# A nanobody against a DUF3223 domain-containing protein

The target is a DUF3223 domain-containing protein from Alphaproteobacteria.

Target sequence: MGKKKPVNLSSGLTFEAAGKANAYFKKVLNDTPLDQAVSPDNLSNVLALYKDYCNAVPGHDVPHKPINVFRRWNNDERPNGSYVTTSCFYVHFDNGAEKAFSYSKAVSAIANHFG

Starting nanobody, numbered sequentially along the chain: QVQLVESGGGLVQAGGSLRLSCAVSGRTLNIAMMGWFRQAPGKEREFVATIVVSTGFPLYADSVKGRFTISRDTAKNMVFLQMNSLKIEDTALYYCAVLRYLRRRGGRPSEFKYYWGQGTQVTVSS

Here is the predicted structure of the unmutated complex.
């Protein structure tokens, strides 16, 4: 019986498998009110997810320090020209900039790169 | 329109204290975060301290942690920065900032936008 790829975050939070990490961050996102900041109890783990994602993806890093994370709608254009709206994490940086990221892509990248 | 008016800057000797104030008026609904940023001559604007409106949770730049305290008066839409143990390197133009989210009709995604004050000068001398 083969092991799933573990996810071990730089915050110290660990998961035996990527599926468990996905479920965890899905709950964190869904528990965060739209347009509001991630709770203080969850902030360090979501920031660690983002930081570890950036380390797992060459050239993905940003030269500014992440300082907060919000739940916001992300407006994706579909191939037929219509839009789909989902919510995701938005990292806010020390220069006032922001960047969206997918927790599921982050988990997958970390699991494949480090696992 | 959102108006931000800073006050409390000035000249102070190293080791001294100042308290900055920022009054936020006009369209003040949907403020997600308030804070202070600073810009020294020839440098980029940098984060000093922020406070999340919904939780009251403060965050500080490493360079000011333990010396500066951010606080707010939620009823009056005011944010403050108590600056203690000031150092020469704290010399900068200090900007009040708010982050608003602007809801759009028909359930379309919110727009997040920073609004900035004109700044108040803090000068720390030896």
């Amino acid at each position: 019986m083969g092991k799933k790829k573990p996810v071990n975050l730089s915050s110290g939070l660990t998961f035996e498998a990527a599926g468990k990490a996905n479920a965890y961050f899905k709950k964190v996102l869904n528990d965060t009110p739209l347009d509001q900041a991630v709770s203080p109890d969850n902030l360090s783990n979501v920031l660690a997810l983002y930081k570890d994602y950036c380390n797992a993806v060459p050239g993905h890093d940003v030269p500014h320090k992440p300082i907060n994370v919000f739940r916001r709608w992300n407006n994706d254009e579909r191939p037929n020209g219509s839009y789909v709206t989902t919510s995701c994490f938005y990292v806010h940086f020390d220069n006032g900039a922001e960047k969206a990221f997918s927790y599921s892509k982050a988990v997958s990248a970390i699991a494949n790169h480090f696992g | 329109q959102v108006q931000l008016v800073e006050s409390g800057g000035g000249l102070v000797q190293a080791g001294g204290s100042l308290r900055l104030s920022c009054a936020v008026s006009g369209r003040t609904l949907n403020i997600a975060m308030m804070g202070w940023f600073r810009q020294a001559p020839g440098k980029e604007r940098e984060f000093v301290a922020t406070i999340v409106v919904s939780t009251g949770f403060p965050l500080y730049a490493d360079s000011v942690k333990g010396r500066f305290t951010i606080s707010r008066d939620t009823a009056k839409n005011m944010v403050f920065l108590q600056m203690n143990s000031l150092k020469i390197e704290d010399t900068a133009l200090y900007y009040c900032a708010v982050l608003r989210y602007l809801r759009r009709r028909g359930g379309r995604p919110s727009e997040f936008k920073y609004y900035w004050g004109q700044g108040t000068q803090v000068t720390v001398s030896s």

All structures and binding effects here are computational predictions, not experimental measurements.

## CDR2 and CDR3 against the target's helix and strands

The first variant, F57R+R103N, is predicted to reduce affinity sharply, so the starting nanobody remains the reference, the design against which each variant is compared. In CDR2, F57 rests on P40 in a target helix, while R103 in CDR3 only grazes target D35. The variant cannot be placed reliably. A charged arginine is plausibly a poor replacement for a ring against proline's nonpolar surface, though either substitution could be responsible.

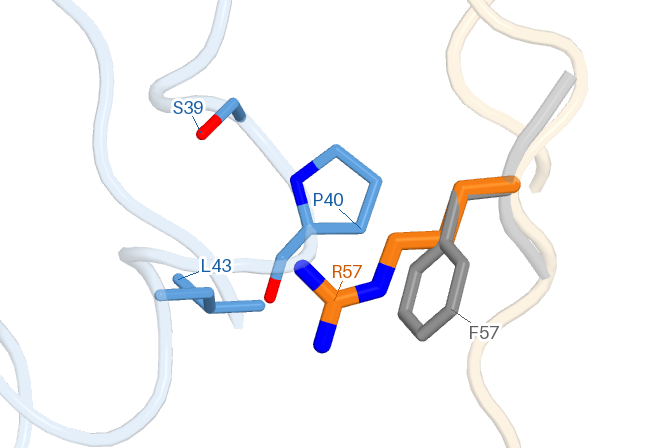
F57R overlaid on the reference pose near target P40 and L43, with the old side chain gray, the new one orange and target residues blue. These views use one predicted model apiece and draw its polar contacts as dashes; some don't hold up in repeat predictions, and the text doesn't count them.

Carrying P109V+S110D in CDR3, the binder is expected to bind more weakly, and the reference stands. P109 lies against target N75, and S110 hydrogen-bonds to target D35 and, through backbone, to target R72. No dependable pose emerges, but an aspartate at 110 would bring negative charge close to the target's own aspartate.

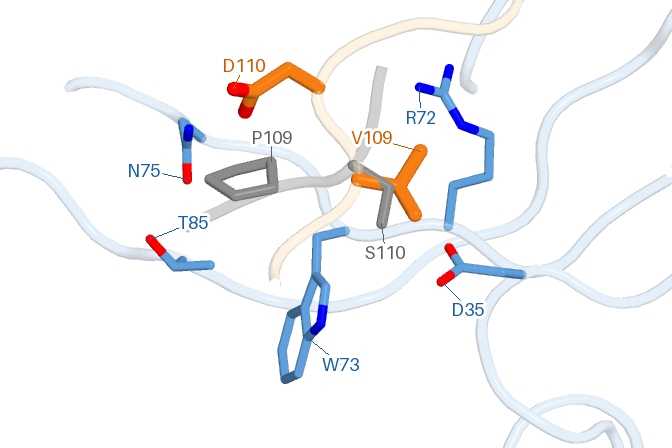
P109V+S110D beside target D35, R72 and N75.

With R103P+S110D, predicted affinity falls, and neither substitution is kept. The pose is again uncertain. Proline might constrain CDR3, but the substitution shared with the previous variant makes S110D, and its likely repulsion from target D35, the common suspect.

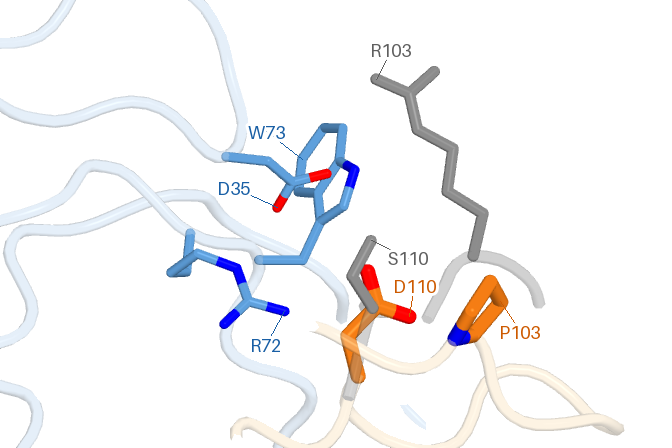
R103P+S110D beside target D35, R72 and W73.

S54Q+L99T is a strongly affinity-reducing change in the model and is dropped. In the reference, S54 in CDR2 hydrogen-bonds to target Q36, and L99 in CDR3 sits against target F70 and H92. Without a trustworthy pose, the cause is an inference: glutamine may overreach its partner, and threonine offers those rings less nonpolar surface.

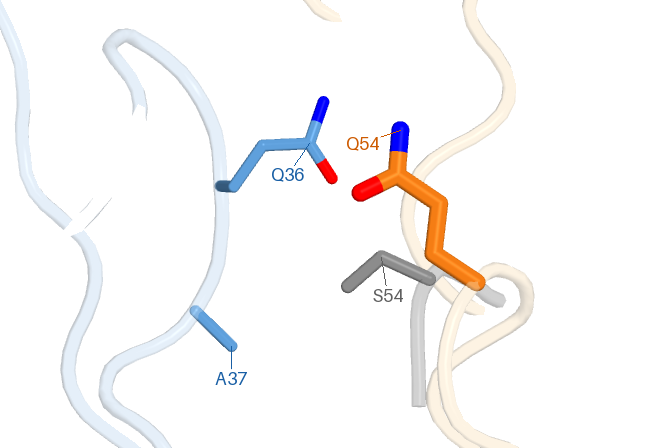
S54Q overlaid on the reference pose near target Q36 and A37.

## The surfaces around target F70 and I67

Carrying P109M+F112M, the binder forms a stronger predicted interaction and becomes the reference. M112 keeps the phenylalanine's contacts with target D35, F70 and R72 but lets go of H92. M109 only brushes target W73 and N75, whereas proline lay firmly on N75. Meanwhile, binder G107 gains a backbone hydrogen bond to target W73. The flexible methionines may let CDR3 settle better along this strand, though neither is tested alone.

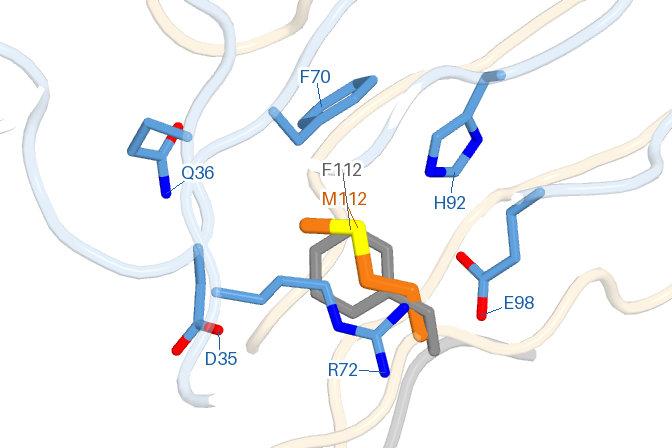
F112M among target D35, F70, R72 and H92.

When the binder takes L59V+S110P+M112W, its computed affinity drops, leaving the reference unchanged. In CDR2, V59 trades leucine's contacts with target L43 and N68 for I67. P110, lacking both a hydroxyl and a backbone NH, loses serine's hydrogen bonds to target D35 and R72. W112 reaches target H92 and binder F57 picks up target L43, but binder L99 leaves target F70 and the G107 bond disappears. The added packing apparently cannot make up for these losses.

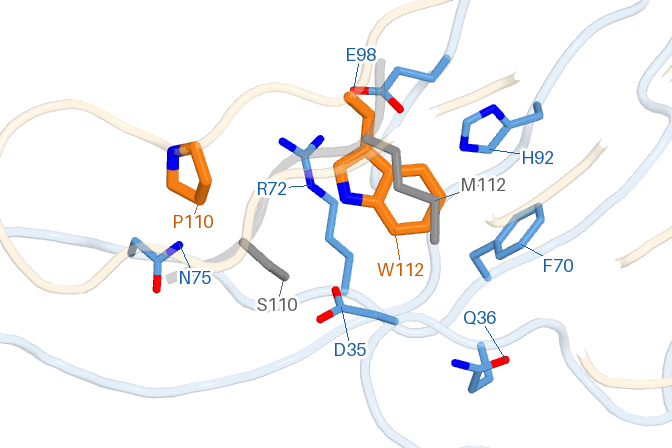
S110P+M112W near target D35, F70, R72 and H92.

M33G+S54Q+L59H is predicted to be a large loss and is set aside. Glycine removes the CDR1 side chain that covers target F70, histidine brings polarity next to target L43, and glutamine again replaces the serine bonded to target Q36. The binder's placement is too uncertain to separate these effects.

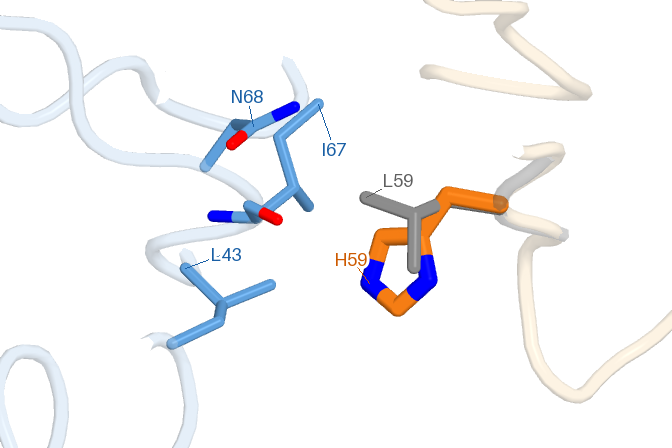
L59H overlaid on the reference pose near target L43, I67 and N68.

With L59P+R105E+Y114K, the modelled interaction is stronger, and this variant becomes the reference. The pose shifts, and P59 meets target I67 instead of L43 and N68. In CDR3, E105 gives up arginine's contact with target Y83, while K114 loses tyrosine's hydrogen bond to target H92 and only skims G96.

Elsewhere, binder M33 gains target H92 and binder T55 gains target P40. Binder S54 now packs against target Q36 without hydrogen-bonding, binder V52 leaves target A37, and framework F47 loses its backbone bond to target D94. These exchanges do not clearly explain the gain, which may belong to the new pose as a whole.

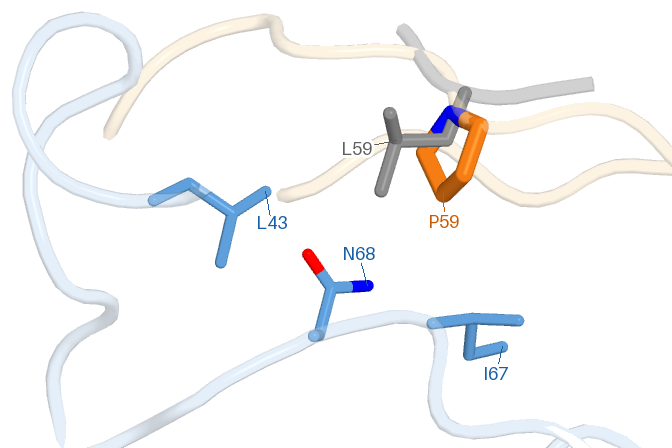
L59P beside target L43, I67 and N68.

## Target Q36, P40 and the W73 region

Under S54G+F57W+Y101K, predicted affinity falls steeply, and the reference holds. Y101 in CDR3 lies against target D35, F70 and R72 and hydrogen-bonds to H92 and E98, a role that lysine is unlikely to reproduce. Glycine removes the side chain touching target Q36, and tryptophan may crowd target P40 and L43. No reliable pose is available to check these explanations.

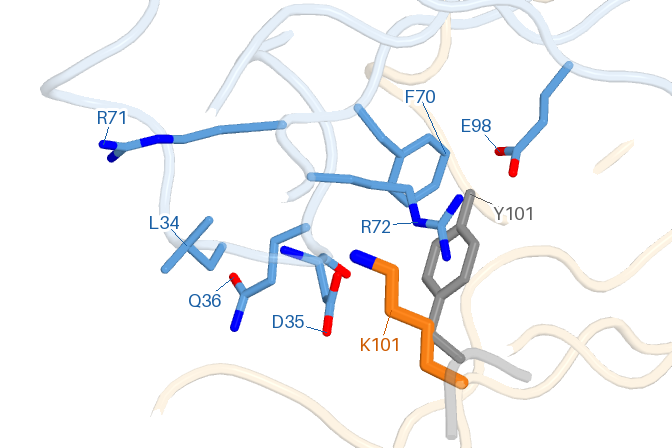
Y101K overlaid on the reference pose near target D35, F70, R72 and E98.

A32I+M109P+M112R is also computed to reduce affinity greatly and is discarded. In the reference, A32 in CDR1 touches target F70, M109 lies along target W73, N74 and N75, and M112 contacts target E98. The variant has no well-defined binding mode. Isoleucine may be too bulky, proline may restrict the loop again, and arginine could face repulsion from target R72 despite the nearby glutamate.

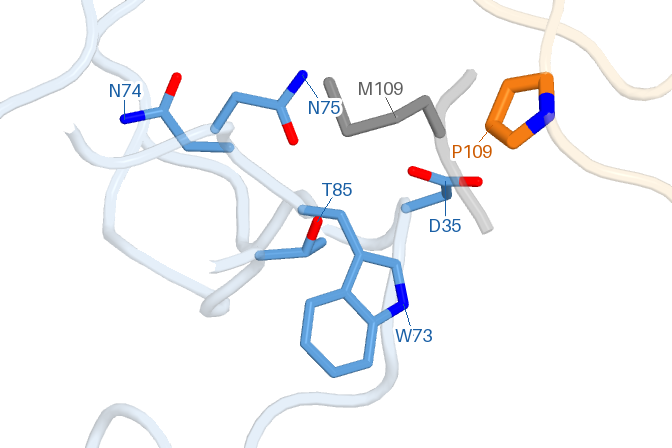
M109P overlaid on the reference pose near target W73, N74 and N75.

Carrying M33S+S54N, the binder is predicted to bind more tightly and takes over as the reference. S33 gives up methionine's packing on target F70 and H92 and finds no lasting partner. N54, however, packs against target Q36 and A37 and hydrogen-bonds to Q36 and the backbone of A37. Its short amide seems to suit this strand, perhaps reaching backbone that serine misses without glutamine's extra length. Still, its contribution cannot be separated from that of M33S.

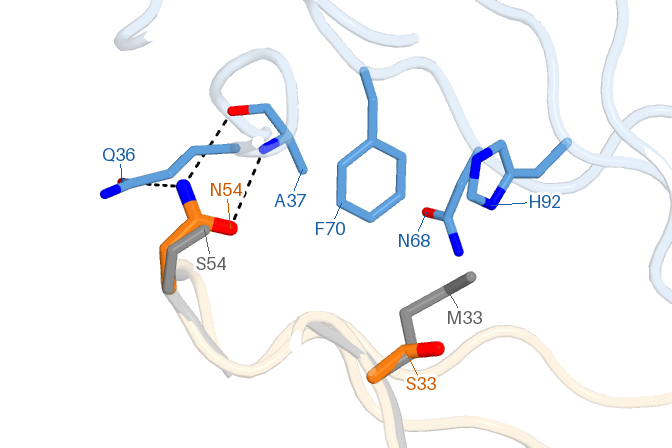
M33S+S54N near target Q36, A37, F70 and H92.

With F57V+M109Y, expected affinity drops sharply, so the reference is retained. Valine is probably too short to cover target P40 and L43 as F57 does, and a rigid tyrosine may not follow target W73, N74 and N75 as methionine can. The model cannot settle on a pose for this variant.

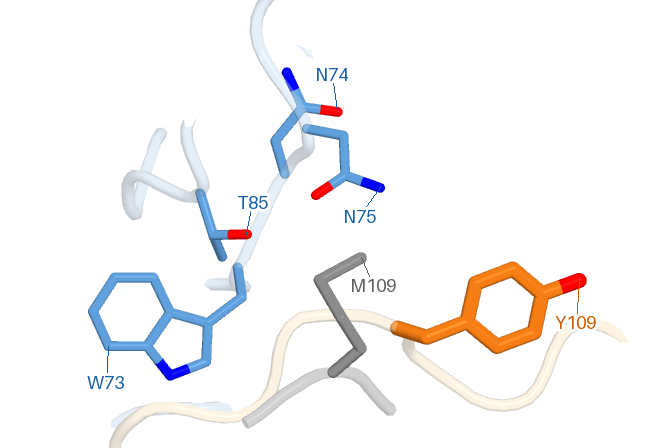
M109Y overlaid on the reference pose near target W73, N74 and N75.

R108D+K114T is a strongly affinity-reducing change by prediction and is not carried forward. In CDR3, R108 lies against target W73, and K114 now hydrogen-bonds to the backbone of target G96. Both replacements are shorter and remove a positive charge, and aspartate is a poor partner for an aromatic face. With the pose unresolved, losing those contacts is only a likely explanation.

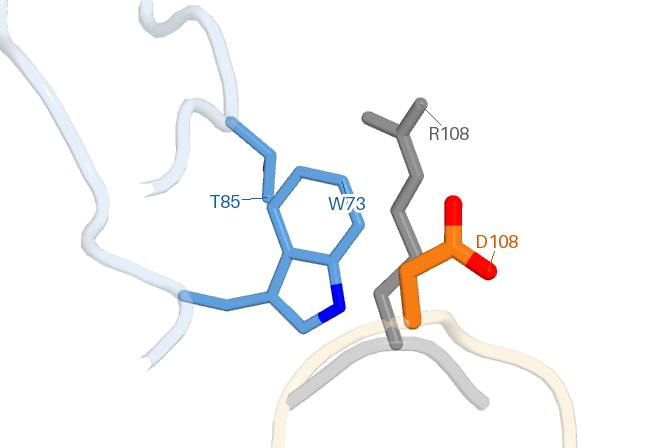
R108D beside target W73 and T85.

Carrying F57P+L99I, the binder forms a far weaker predicted interaction, and the reference stays. Proline removes the ring over target P40 and L43 and may distort CDR2. Isoleucine keeps leucine's size but branches nearer the backbone, which could alter its fit against target H92. No convincing pose distinguishes the two effects.

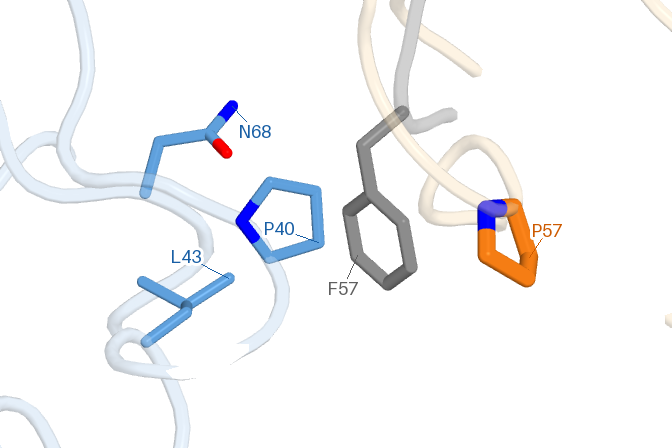
F57P overlaid on the reference pose near target P40, L43 and N68.

## Target A37, G96 and the CDR3 contact strand

Through V52D+P59L+K114Y, predicted affinity rises, making this the new reference. Two substitutions restore starting residues, and the pose shifts again. L59 returns from target I67 to L43 and N68, and Y114 packs on target G96 in place of lysine's hydrogen bond. D52 in CDR2 only grazes target A37, where valine had contacted both A37 and F70.

Framework F47 regains its backbone bond to target D94, framework F37 meets target G96, and binder L99 recovers target F70. Binder N54 loses its hold on target A37, and binder T55 leaves target P40. Since positions 59 and 114 change in opposite directions in two improved variants, their best residues probably depend on the pose and accompanying substitutions.

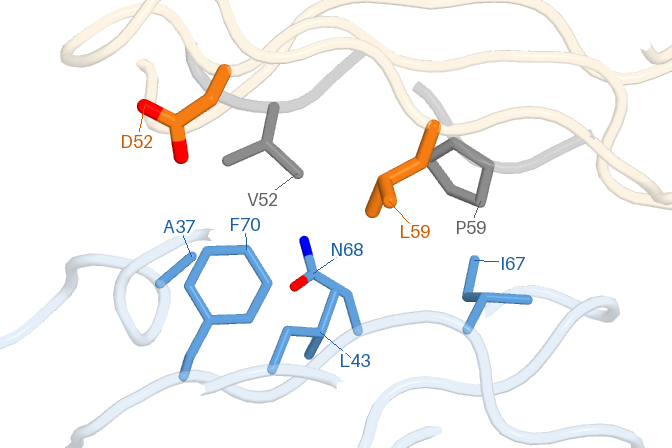
V52D+P59L near target A37, L43, N68 and F70.

D52L+R108Y+M109S is modelled as a large loss of affinity and is not adopted. L52 packs more fully on target A37, and binder N54 regains its bond to that residue's backbone. However, Y108 gives up arginine's contact with target Y83 and only skirts W73, N75 and T85. S109 likewise replaces methionine's packing on target N75 with glancing contacts. A looser CDR3 may outweigh the gains in CDR2.

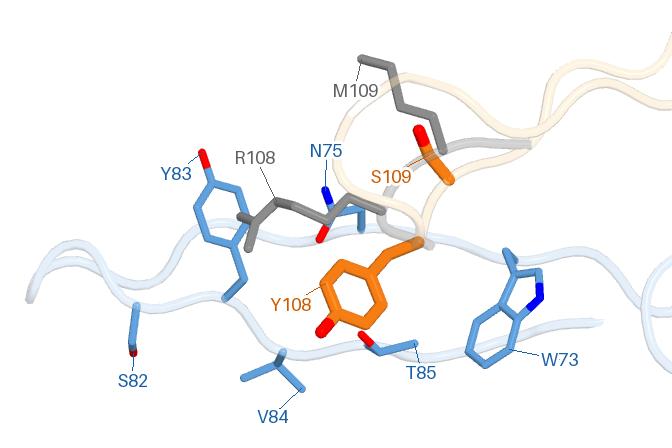
R108Y+M109S near target W73, N75, Y83 and T85.

Carrying Y101F+E105R+M109S, the binder roughly matches the reference in predicted affinity and does not replace it. F101 keeps tyrosine's packing on target D35, suggesting that the hydroxyl is dispensable in this pose. R105 brushes target N75, where glutamate had no stable contact, and S109 again touches target W73 and N75 only lightly. Unless the other substitutions compensate, M109S is tolerated, which points to D52L or R108Y for the previous loss.

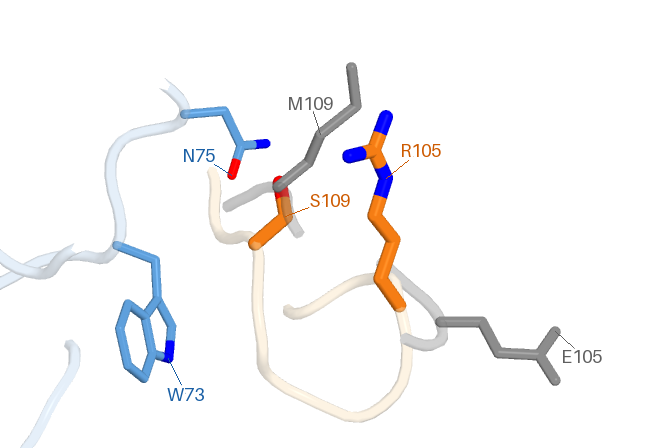
E105R+M109S beside target W73 and N75.

With N54L+S110W+Y114N, computed affinity falls steeply, and the reference is unchanged. N54 now scarcely contacts target Q36, but S110 hydrogen-bonds to target D35 and R72, makes backbone bonds with R72 and N75, and packs on W73. Tryptophan is unlikely to fit that network, and asparagine removes the ring over target G96. These remain inferences, as the variant yields no credible pose.

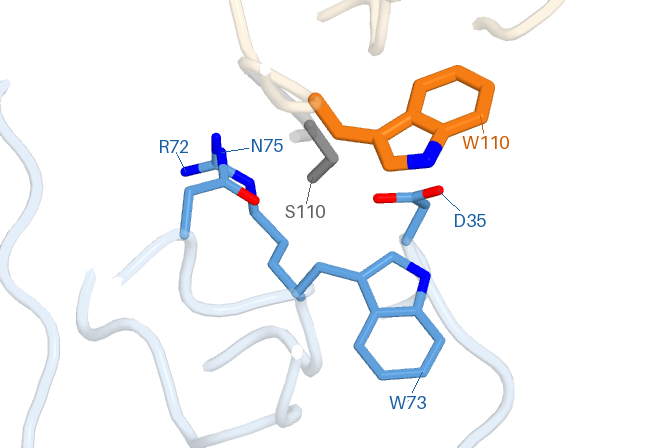
S110W overlaid on the reference pose near target D35, R72, W73 and N75.

## The resulting interface

The best design overall is the reference established by V52D+P59L+K114Y. It differs from the start by M33S+V52D+S54N+R105E+P109M+F112M and is predicted to bind far better, with a confidently modelled interface.

Final sequence: QVQLVESGGGLVQAGGSLRLSCAVSGRTLNIASMGWFRQAPGKEREFVATIDVNTGFPLYADSVKGRFTISRDTAKNMVFLQMNSLKIEDTALYYCAVLRYLRREGGRMSEMKYYWGQGTQVTVSS

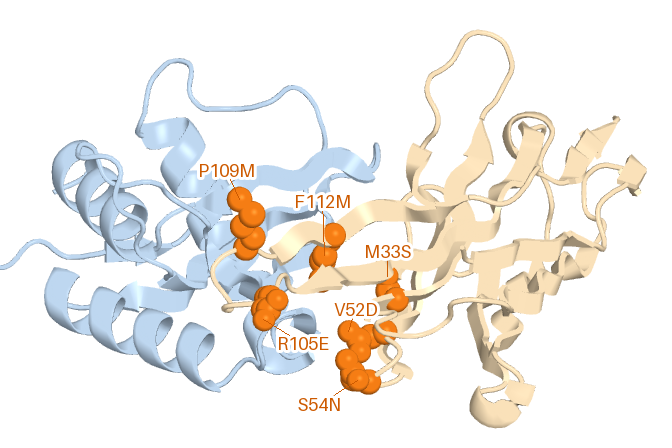
The final complex, with the target pale blue, the binder pale orange and side chains that differ from the start shown as orange spheres.

The predictions favor a binder whose CDR3 combines hydrogen bonding with nonpolar packing. Small, polar S110 bonds to target D35, R72 and N75, while R103 forms a salt bridge with target D35 and bonds to the backbone of L34. L99 and flexible M112 cover target F70 and H92. An aromatic ring at binder position 101 suits target D35, and binder R108 and M109 rest on target Y83 and N75, respectively.

In CDR2, the predictions favor F57 over target P40 and, in the final pose, L59 against target L43 and N68. Position 54 fares best with a short polar residue, although its contacts fade in that pose. The framework contributes too: F47 meets target I67 and D94, D62 forms a salt bridge with target K65, and F37 joins CDR3's Y114 over target G96.

The changes to avoid are acidic, bulky or proline replacements for S110, tryptophan or arginine at 112, lysine at 101, short polar residues at 114, and the tested replacements for F57, L99 and R108. Every variant carrying one of these has lower predicted affinity, but all carry other substitutions too, so the evidence is firmest where losses recur, at binder positions 57 and 110.